A phenylalanine on a strand, flanked by loops rich in arginine and lysine, marks the site on this target, a 2Fe-2S ferredoxin-type domain-containing protein from Actinomycetes. All structures and binding effects here are computed and still await experimental testing.

Target: MQQPGGDNVTVTVQPKGIVLDVARGQSVYEAAVEQSVRWPTTCEGMGTCHMCFMSVIEGAEHLNSVEPFEAEGLEAVLDPVNEGTLRLACQARPVGDLVVVKRGVRKTA

Starting minibinder, 79 residues: SEELEEVREELEDIKEMLEEALQKGVSAEEVLKVLEEQAENEEVKEIVKELREIYEKSSKSDREIIQELKDFVEKILNN

In silico complex, binder last:
């Protein structure tokens, strides 16, 4: 039923310019982990922490709808100056390319 | 050295995460938990322990504490 590969989209993480290949159905966070890119979080992508947020500055229309669980997490943590659409990386599942802003994202060995 | 540069990069990331936390209104405890989870280099882990101690000893607001943590890291980076 799953069809990995071939249908990946590109998520560019600014300001460092880190590029992630994200499979259909995969969250931005899951793709980062798979590609040895550390994303700031304490919940390992389970969606229960508030630190995996990112600002989507291009391509927000390519993202799945914000479900109540994600909306609750976004509301509980942030009083943001919003430069774009705020999403949780562990809940964001793109079907087209994105450009996002997140500090502290880094490639690991 | 390559090791010293990696420590410096981790500390720069920590500084930027603290600044982002100020802008987004994240609590001092939540940002500290992330710093503790992400620290890899032993020197960075020791620095993060010092940040935790600053937090534990302070009765200031989250915003003021995060600013103090950022200032502490900046001092280290400017040496």
């Amino acid at each position: 039923m799953q069809q990995p590969g071939g249908d990946n989209v590109t998520v560019t993480v600014q300001p460092k310019g880190i590029v992630l290949d994200v499979a259909r159905g995969q969250s931005v966070y899951e793709a980062a982990v798979e590609q040895s890119v550390r994303w700031p979080t304490t919940c390992e992508g389970m969606g229960t922490c508030h630190m995996c947020f990112m600002s989507v500055i291009e391509g927000a229309e390519h993202l799945n709808s914000v479900e109540p669980f994600e909306a609750e997490g976004l509301e509980a943590v942030l009083d943001p100056v919003n430069e774009g659409t705020l999403r949780l990386a562990c809940q964001a599942r793109p079907v087209g390319d994105l450009v996002v802003v997140k500090r502290g994202v880094r490639k690991t060995a | 050295s390559e090791e010293l540069e990696e420590v410096r990069e981790e500390l720069e990331d920590i500084k930027e995460m603290l600044e982002e936390a100020l802008q987004k209104g994240v609590s001092a405890e939540e940002v500290l938990k992330v710093l503790e989870e992400q620290a890899e280099n032993e020197e960075v882990k020791e620095i993060v322990k010092e940040l935790r101690e600053i937090y534990e000893k302070s009765s200031k607001s989250d915003r003021e504490i995060i600013q103090e943590l950022k200032d502490f890291v900046e001092k280290i980076l400017n040496n």

Substitutions are always in the binder, and each mutant is made from and compared with the incumbent, the best design so far.

With E20→D and V34→A, is binding tightened or loosened? On helix 1, E20 touches target F53, salt-bridges K102 and hydrogen-bonds to the R103 backbone; on helix 2, V34 contacts P40, T41, T42 and M51.

Prediction: Greatly loosened, with no reliable placement on the target. Aspartate may be too short for the reach E20 needs.

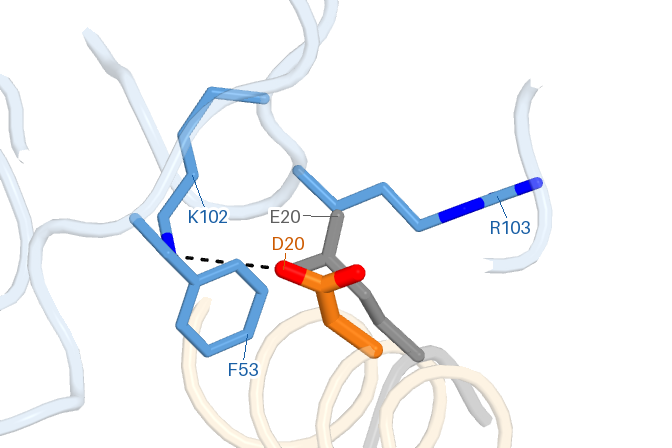
E20→D near target F53, K102 and R103, with the old side chain gray, the new orange and target residues blue. The close-ups each come from a single predicted structure, whose polar contacts are dashed; the text follows the consensus of the predictions, so the two can differ.

Would E10→K, V26→I and E30→D compromise the binder's hold? E10 grazes target R106, loop residue V26 rests against M51 and F53, and E30 hydrogen-bonds to H50.

Prediction: Likely so, and the docking becomes uncertain. Lysine may repel R106, or isoleucine may crowd its neighbors.

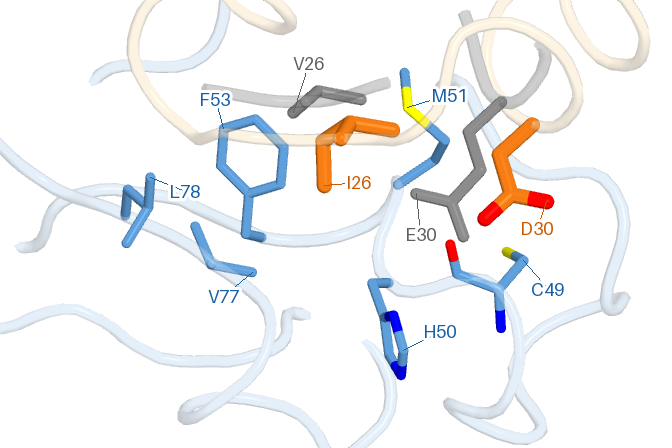
V26→I and E30→D near target H50, M51 and F53.

Do E30→L and E37→P strengthen, weaken or preserve binding? E30 bonds to target H50, while E37 only brushes T41 and T42.

Prediction: They weaken it sharply, leaving no dependable pose. Leucine cannot make that hydrogen bond, and proline probably disrupts helix 2.

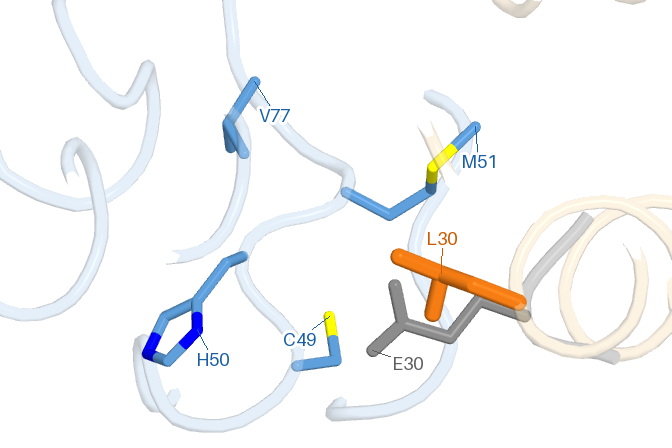
E30→L near target H50 and M51.

Does the mutant with Q23→E and E37→R hold on more tightly? Q23 skims target D79, P80 and V81, and E37 skims T41 and T42.

Prediction: Seemingly yes, and it becomes the incumbent. R37 salt-bridges target E44, lies against T42 and hydrogen-bonds with R38 and the T41 backbone. E23 only grazes L78 and P80, so the long, positive arginine is the likelier contributor.

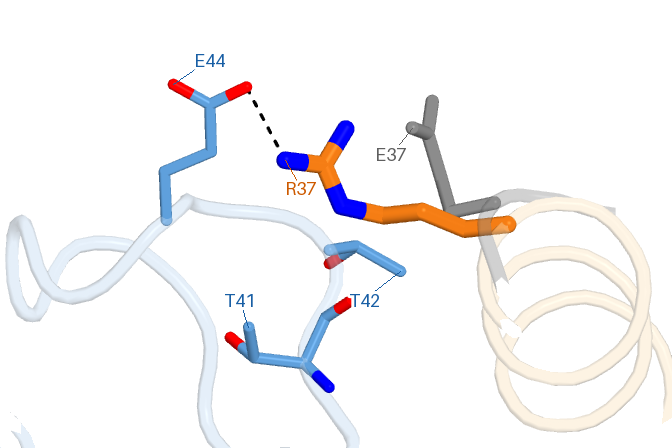
E37→R near target T41, T42 and E44.

Consider V34→T and Q38→I. Do they raise, lower or preserve binding? V34 covers target P40 through T42 and M51; Q38 touches P40 and hydrogen-bonds with R38, G104 and R106.

Prediction: They lower it. T34 loses T42, I38 retains only R38, and binder R37 loses its bond to R38. Branched isoleucine may reach too little of this surface.

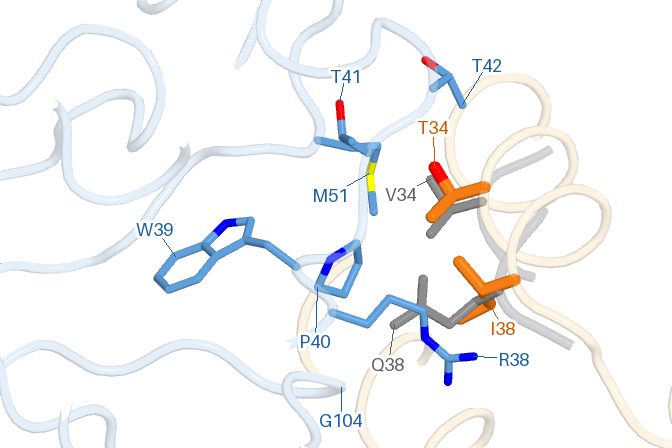
V34→T and Q38→I near target R38, P40, T42 and M51.

With E16→R and E40→K, is binding tightened or loosened? E16 salt-bridges target R103, and loop residue E40 salt-bridges R38 and R106.

Prediction: Much loosened, with no trustworthy complex. Both substitutions put positive charge opposite arginines, suggesting repulsion.

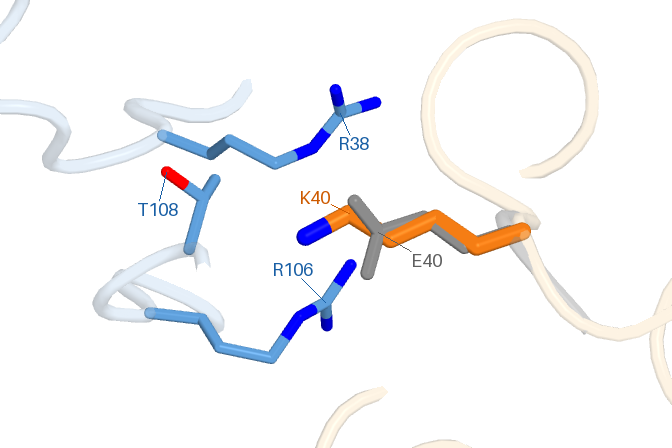
E40→K near target R38 and R106, overlaid on the earlier pose.

Would E10→K, E30→M, R37→A and E40→G compromise the hold? These positions engage target R106, H50, the T41 to E44 stretch, and R38 with R106, respectively.

Prediction: Yes, severely; the binder finds no convincing position. Losing salt bridges and hydrogen bonds together probably explains it, though no single culprit can be identified.

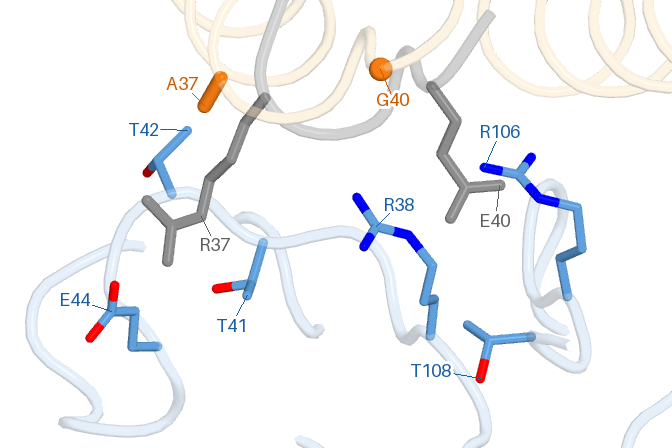
R37→A and E40→G near target R38, E44 and R106, overlaid on the earlier pose.

Do E16→M and E30→Y strengthen, weaken or preserve binding? E16 pairs with target R103, and E30 with H50.

Prediction: They weaken it. M16 still touches R103, Y30 leans on H50 and M51, and binder K24 gains a backbone bond with D79. These contacts apparently cannot replace the lost salt bridge and H50 hydrogen bond.

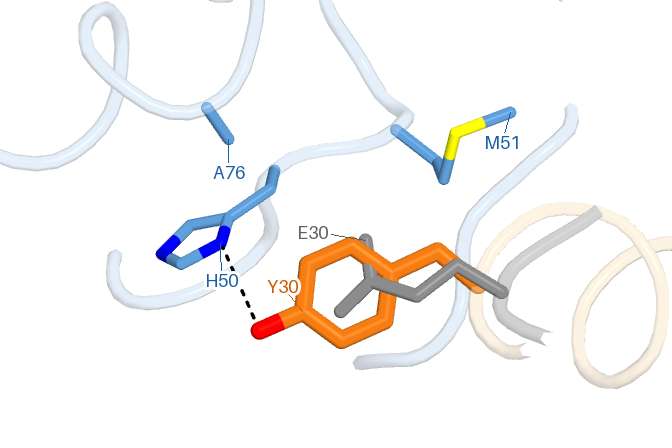
E30→Y near target H50, M51 and A76.

Does the mutant with E20→D and R37→T hold on more tightly? E20 links target F53, K102 and R103, while R37 reaches R38, T41, T42 and E44.

Prediction: Seemingly not; its grip loosens greatly. D20 still touches F53 and R103 but loses its salt bridge and hydrogen bond, and T37 keeps only a backbone bond to R38. Both look too short.

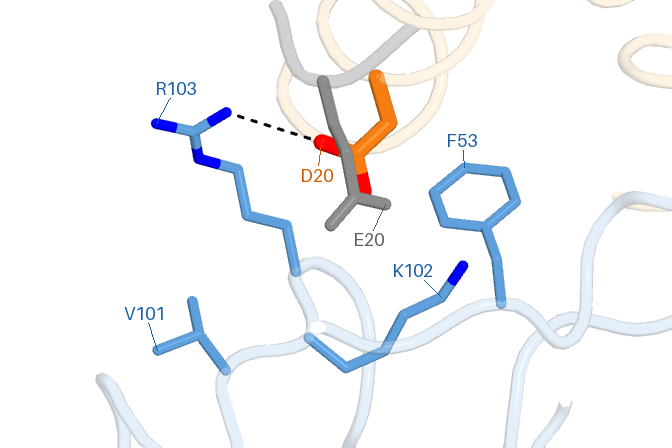
E20→D near target F53, K102 and R103.

Consider E16→R, Q38→K and E40→I. Do they raise, lower or preserve binding? E16 pairs with target R103, Q38 and E40 both engage R38 and R106, and Q38 also meets P40 and G104.

Prediction: They lower it steeply, and the pose is unresolved. Swapping acids away while adding positive charge probably suits this basic surface poorly.

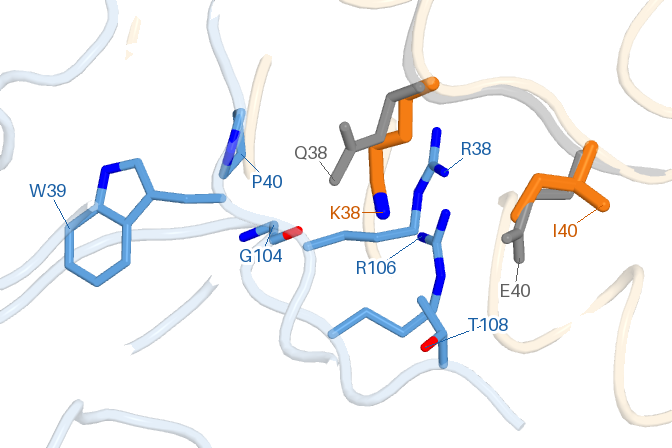
Q38→K and E40→I near target R38, P40 and R106, overlaid on the earlier pose.

With E20→Q, G25→V and Q38→W, is binding tightened or loosened? E20 salt-bridges target K102, loop residue G25 grazes L78, and Q38 sits by P40 and G104.

Prediction: Heavily loosened, without a credible docking. Glutamine lacks the charge for K102, valine may strain the turn, and tryptophan may be too bulky.

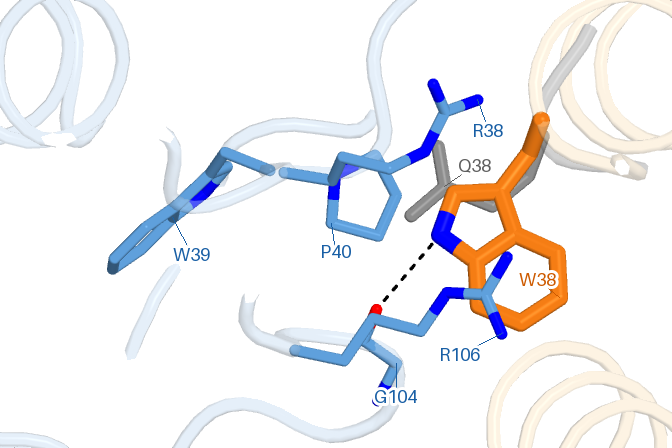
Q38→W near target W39, P40 and G104.

Would E16→K, E23→I and K33→E compromise the hold? E16 salt-bridges target R103, E23 brushes L78 and P80, and K33 brushes T42.

Prediction: Yes, badly, and no clear pose emerges. With the other contacts so light, charge reversal opposite R103 is the main suspect.

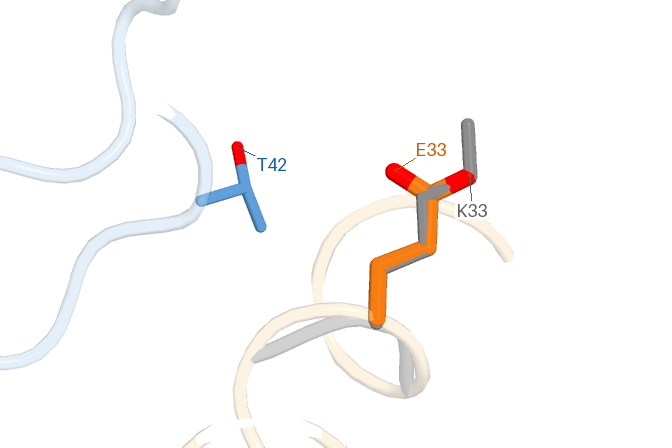
K33→E near target T42, overlaid on the earlier pose.

Do K24→Y, E30→D and V34→A strengthen, weaken or preserve binding? K24 touches target F53 and V77, salt-bridges D79 and shares a backbone bond with L78. E30 bonds to H50, and V34 covers P40 through T42 and M51.

Prediction: They strengthen it, making this the incumbent. Y24 trades the salt bridge for added contact with P80 and L86, and its ring plausibly suits that nonpolar patch. D30 keeps H50 and adds M51, A34 retains only M51, and R37 loses its T41 bond. Since D30 and A34 are tolerated here, their companions probably drove the earlier losses.

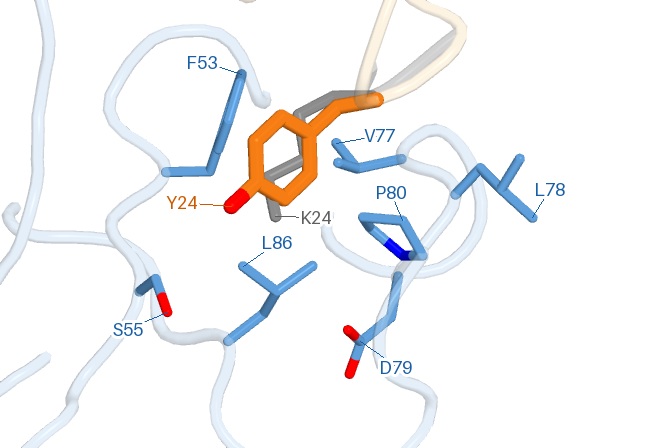
K24→Y near target F53, V77, P80 and L86.

Does the mutant with V26→D, K33→H, A39→V and E40→L hold on more tightly? V26 contacts target M51 and F53, K33 contacts T42, A39 grazes R38, and E40 pairs with R38 and R106.

Prediction: Seemingly not; its grip is far weaker and its pose different. D26 now pairs with R103, H33 bonds to D79, L40 meets C49 and M51, and V39 has no lasting contact. Charging a nonpolar contact while removing an acid probably unseats the binder.

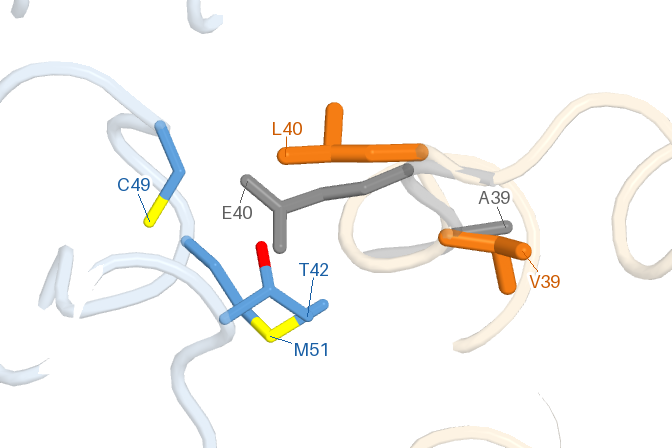
E40→L and A39→V near target T42, C49 and M51, with the old binder overlaid on the new pose.

Consider K33→R and Q38→M. Do they raise, lower or preserve binding? K33 touches target T42; Q38 lies against R38 and P40 and bonds to the R38 and G104 backbones.

Prediction: They roughly preserve it, so the incumbent stays. R33 keeps T42, and M38 gains W39 and a backbone bond to R106 while giving up G104. Y24 loses V77, L78 and P80, perhaps offsetting any gain.

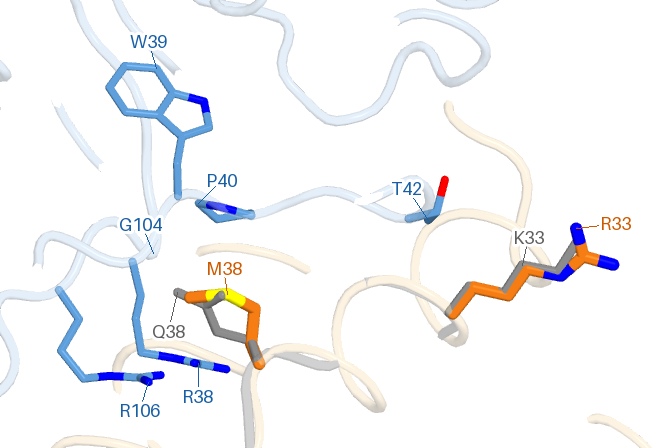
Q38→M and K33→R near target W39, P40 and T42.

With E10→R, D13→E and E16→D, is binding tightened or loosened? E10 touches target R106, D13 salt-bridges K16 and R106, and E16 salt-bridges R103.

Prediction: Considerably loosened. E13 keeps its salt bridges, but R10 sits close to like-charged R106 and D16 loses its bridge. Repulsion and shorter reach are plausible causes, and contacts also slip at binder positions 26, 37 and 38.

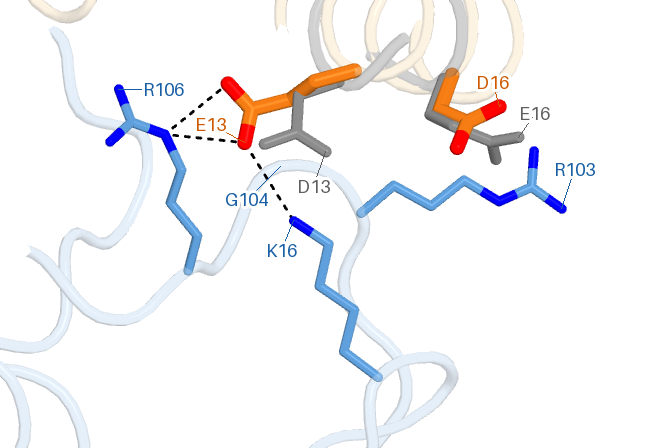
D13→E and E16→D near target K16, R103 and R106.

Would A28→P, L35→I, Q38→M and K57→R compromise the hold? Only Q38 steadily touches the target, at R38, P40 and G104.

Prediction: Unlikely; the hold probably tightens, and this becomes the incumbent. M38 nestles against R38, W39 and P40 with a backbone bond to R106, and R37 regains its T41 bond. The others remain off the interface. M38 brought no gain alongside R33, so contacts do not fully explain this result.

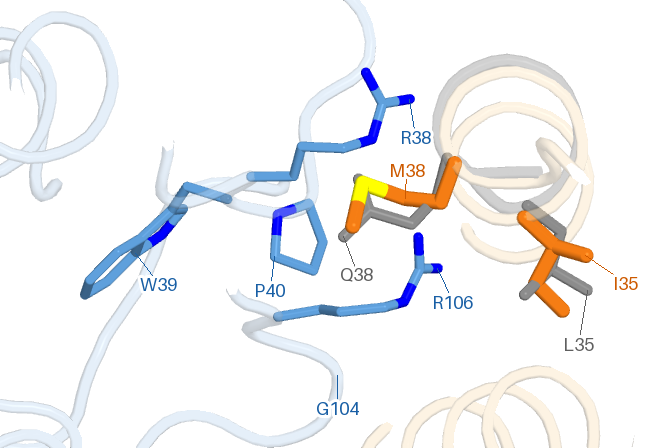
Q38→M and L35→I near target R38, W39 and P40.

Do E16→D and M17→L strengthen, weaken or preserve binding? E16 pairs with target R103, and M17 rests on P40 and G104.

Prediction: They weaken it. L17 keeps the same partners, while D16 again touches R103 without a salt bridge, suggesting that glutamate's length matters.

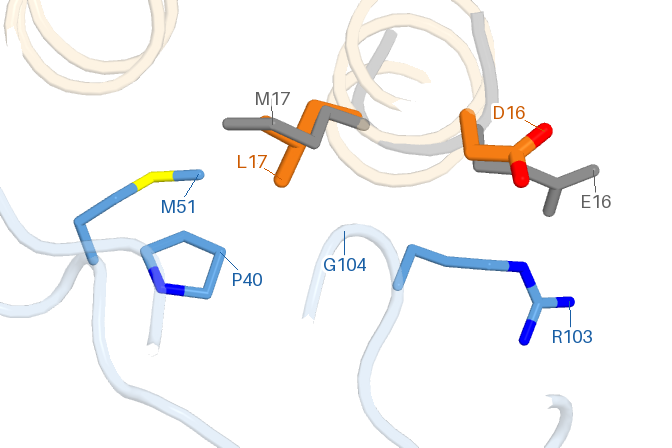
M17→L and E16→D near target P40, R103 and G104.

Does the mutant with V7→I and K33→R hold on more tightly? V7 lies away from the interface, and K33 touches target T42.

Prediction: Seemingly not; its grip stays similar, and the incumbent remains. Both substitutions are conservative and leave those contacts unchanged.

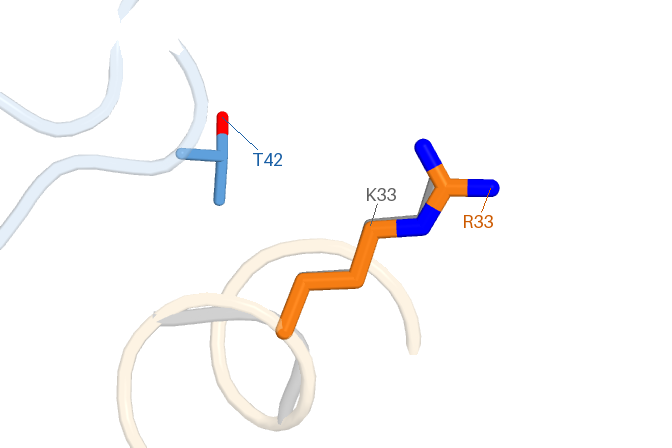
K33→R near target T42.

The best design carries Q23→E, K24→Y, A28→P, E30→D, V34→A, L35→I, E37→R, Q38→M and K57→R. It has a confidently modelled interface and is predicted to bind far better than the start.

Final sequence: SEELEEVREELEDIKEMLEEALEYGVSPEDVLKAIERMAENEEVKEIVKELREIYERSSKSDREIIQELKDFVEKILNN

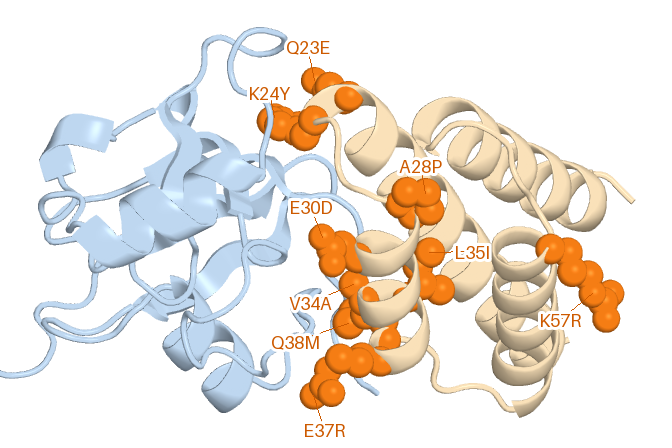
The final complex, with the target pale blue, the binder pale orange and substituted side chains as orange spheres.

The predictions favor acids facing the target's basic residues: binder D13 for K16 and R106, E40 for R38 and R106, and full-length glutamates at 16 and 20 for R103 and K102. They favor arginine at 37 for target E44, and an acid at 30 for H50. Nonpolar contacts complete the interface, with Y24 against target F53, V77 and L86, V26 against M51 and F53, and M17 and M38 around P40. Position 34 can be small, and 33 accepts lysine or arginine.

They disfavor positive charge at binder positions 10, 16 and 40, shortening at 16, 20 or 37, and charge at 26. Because every mutant combines substitutions, these preferences are inferences, firmest where the pattern repeats.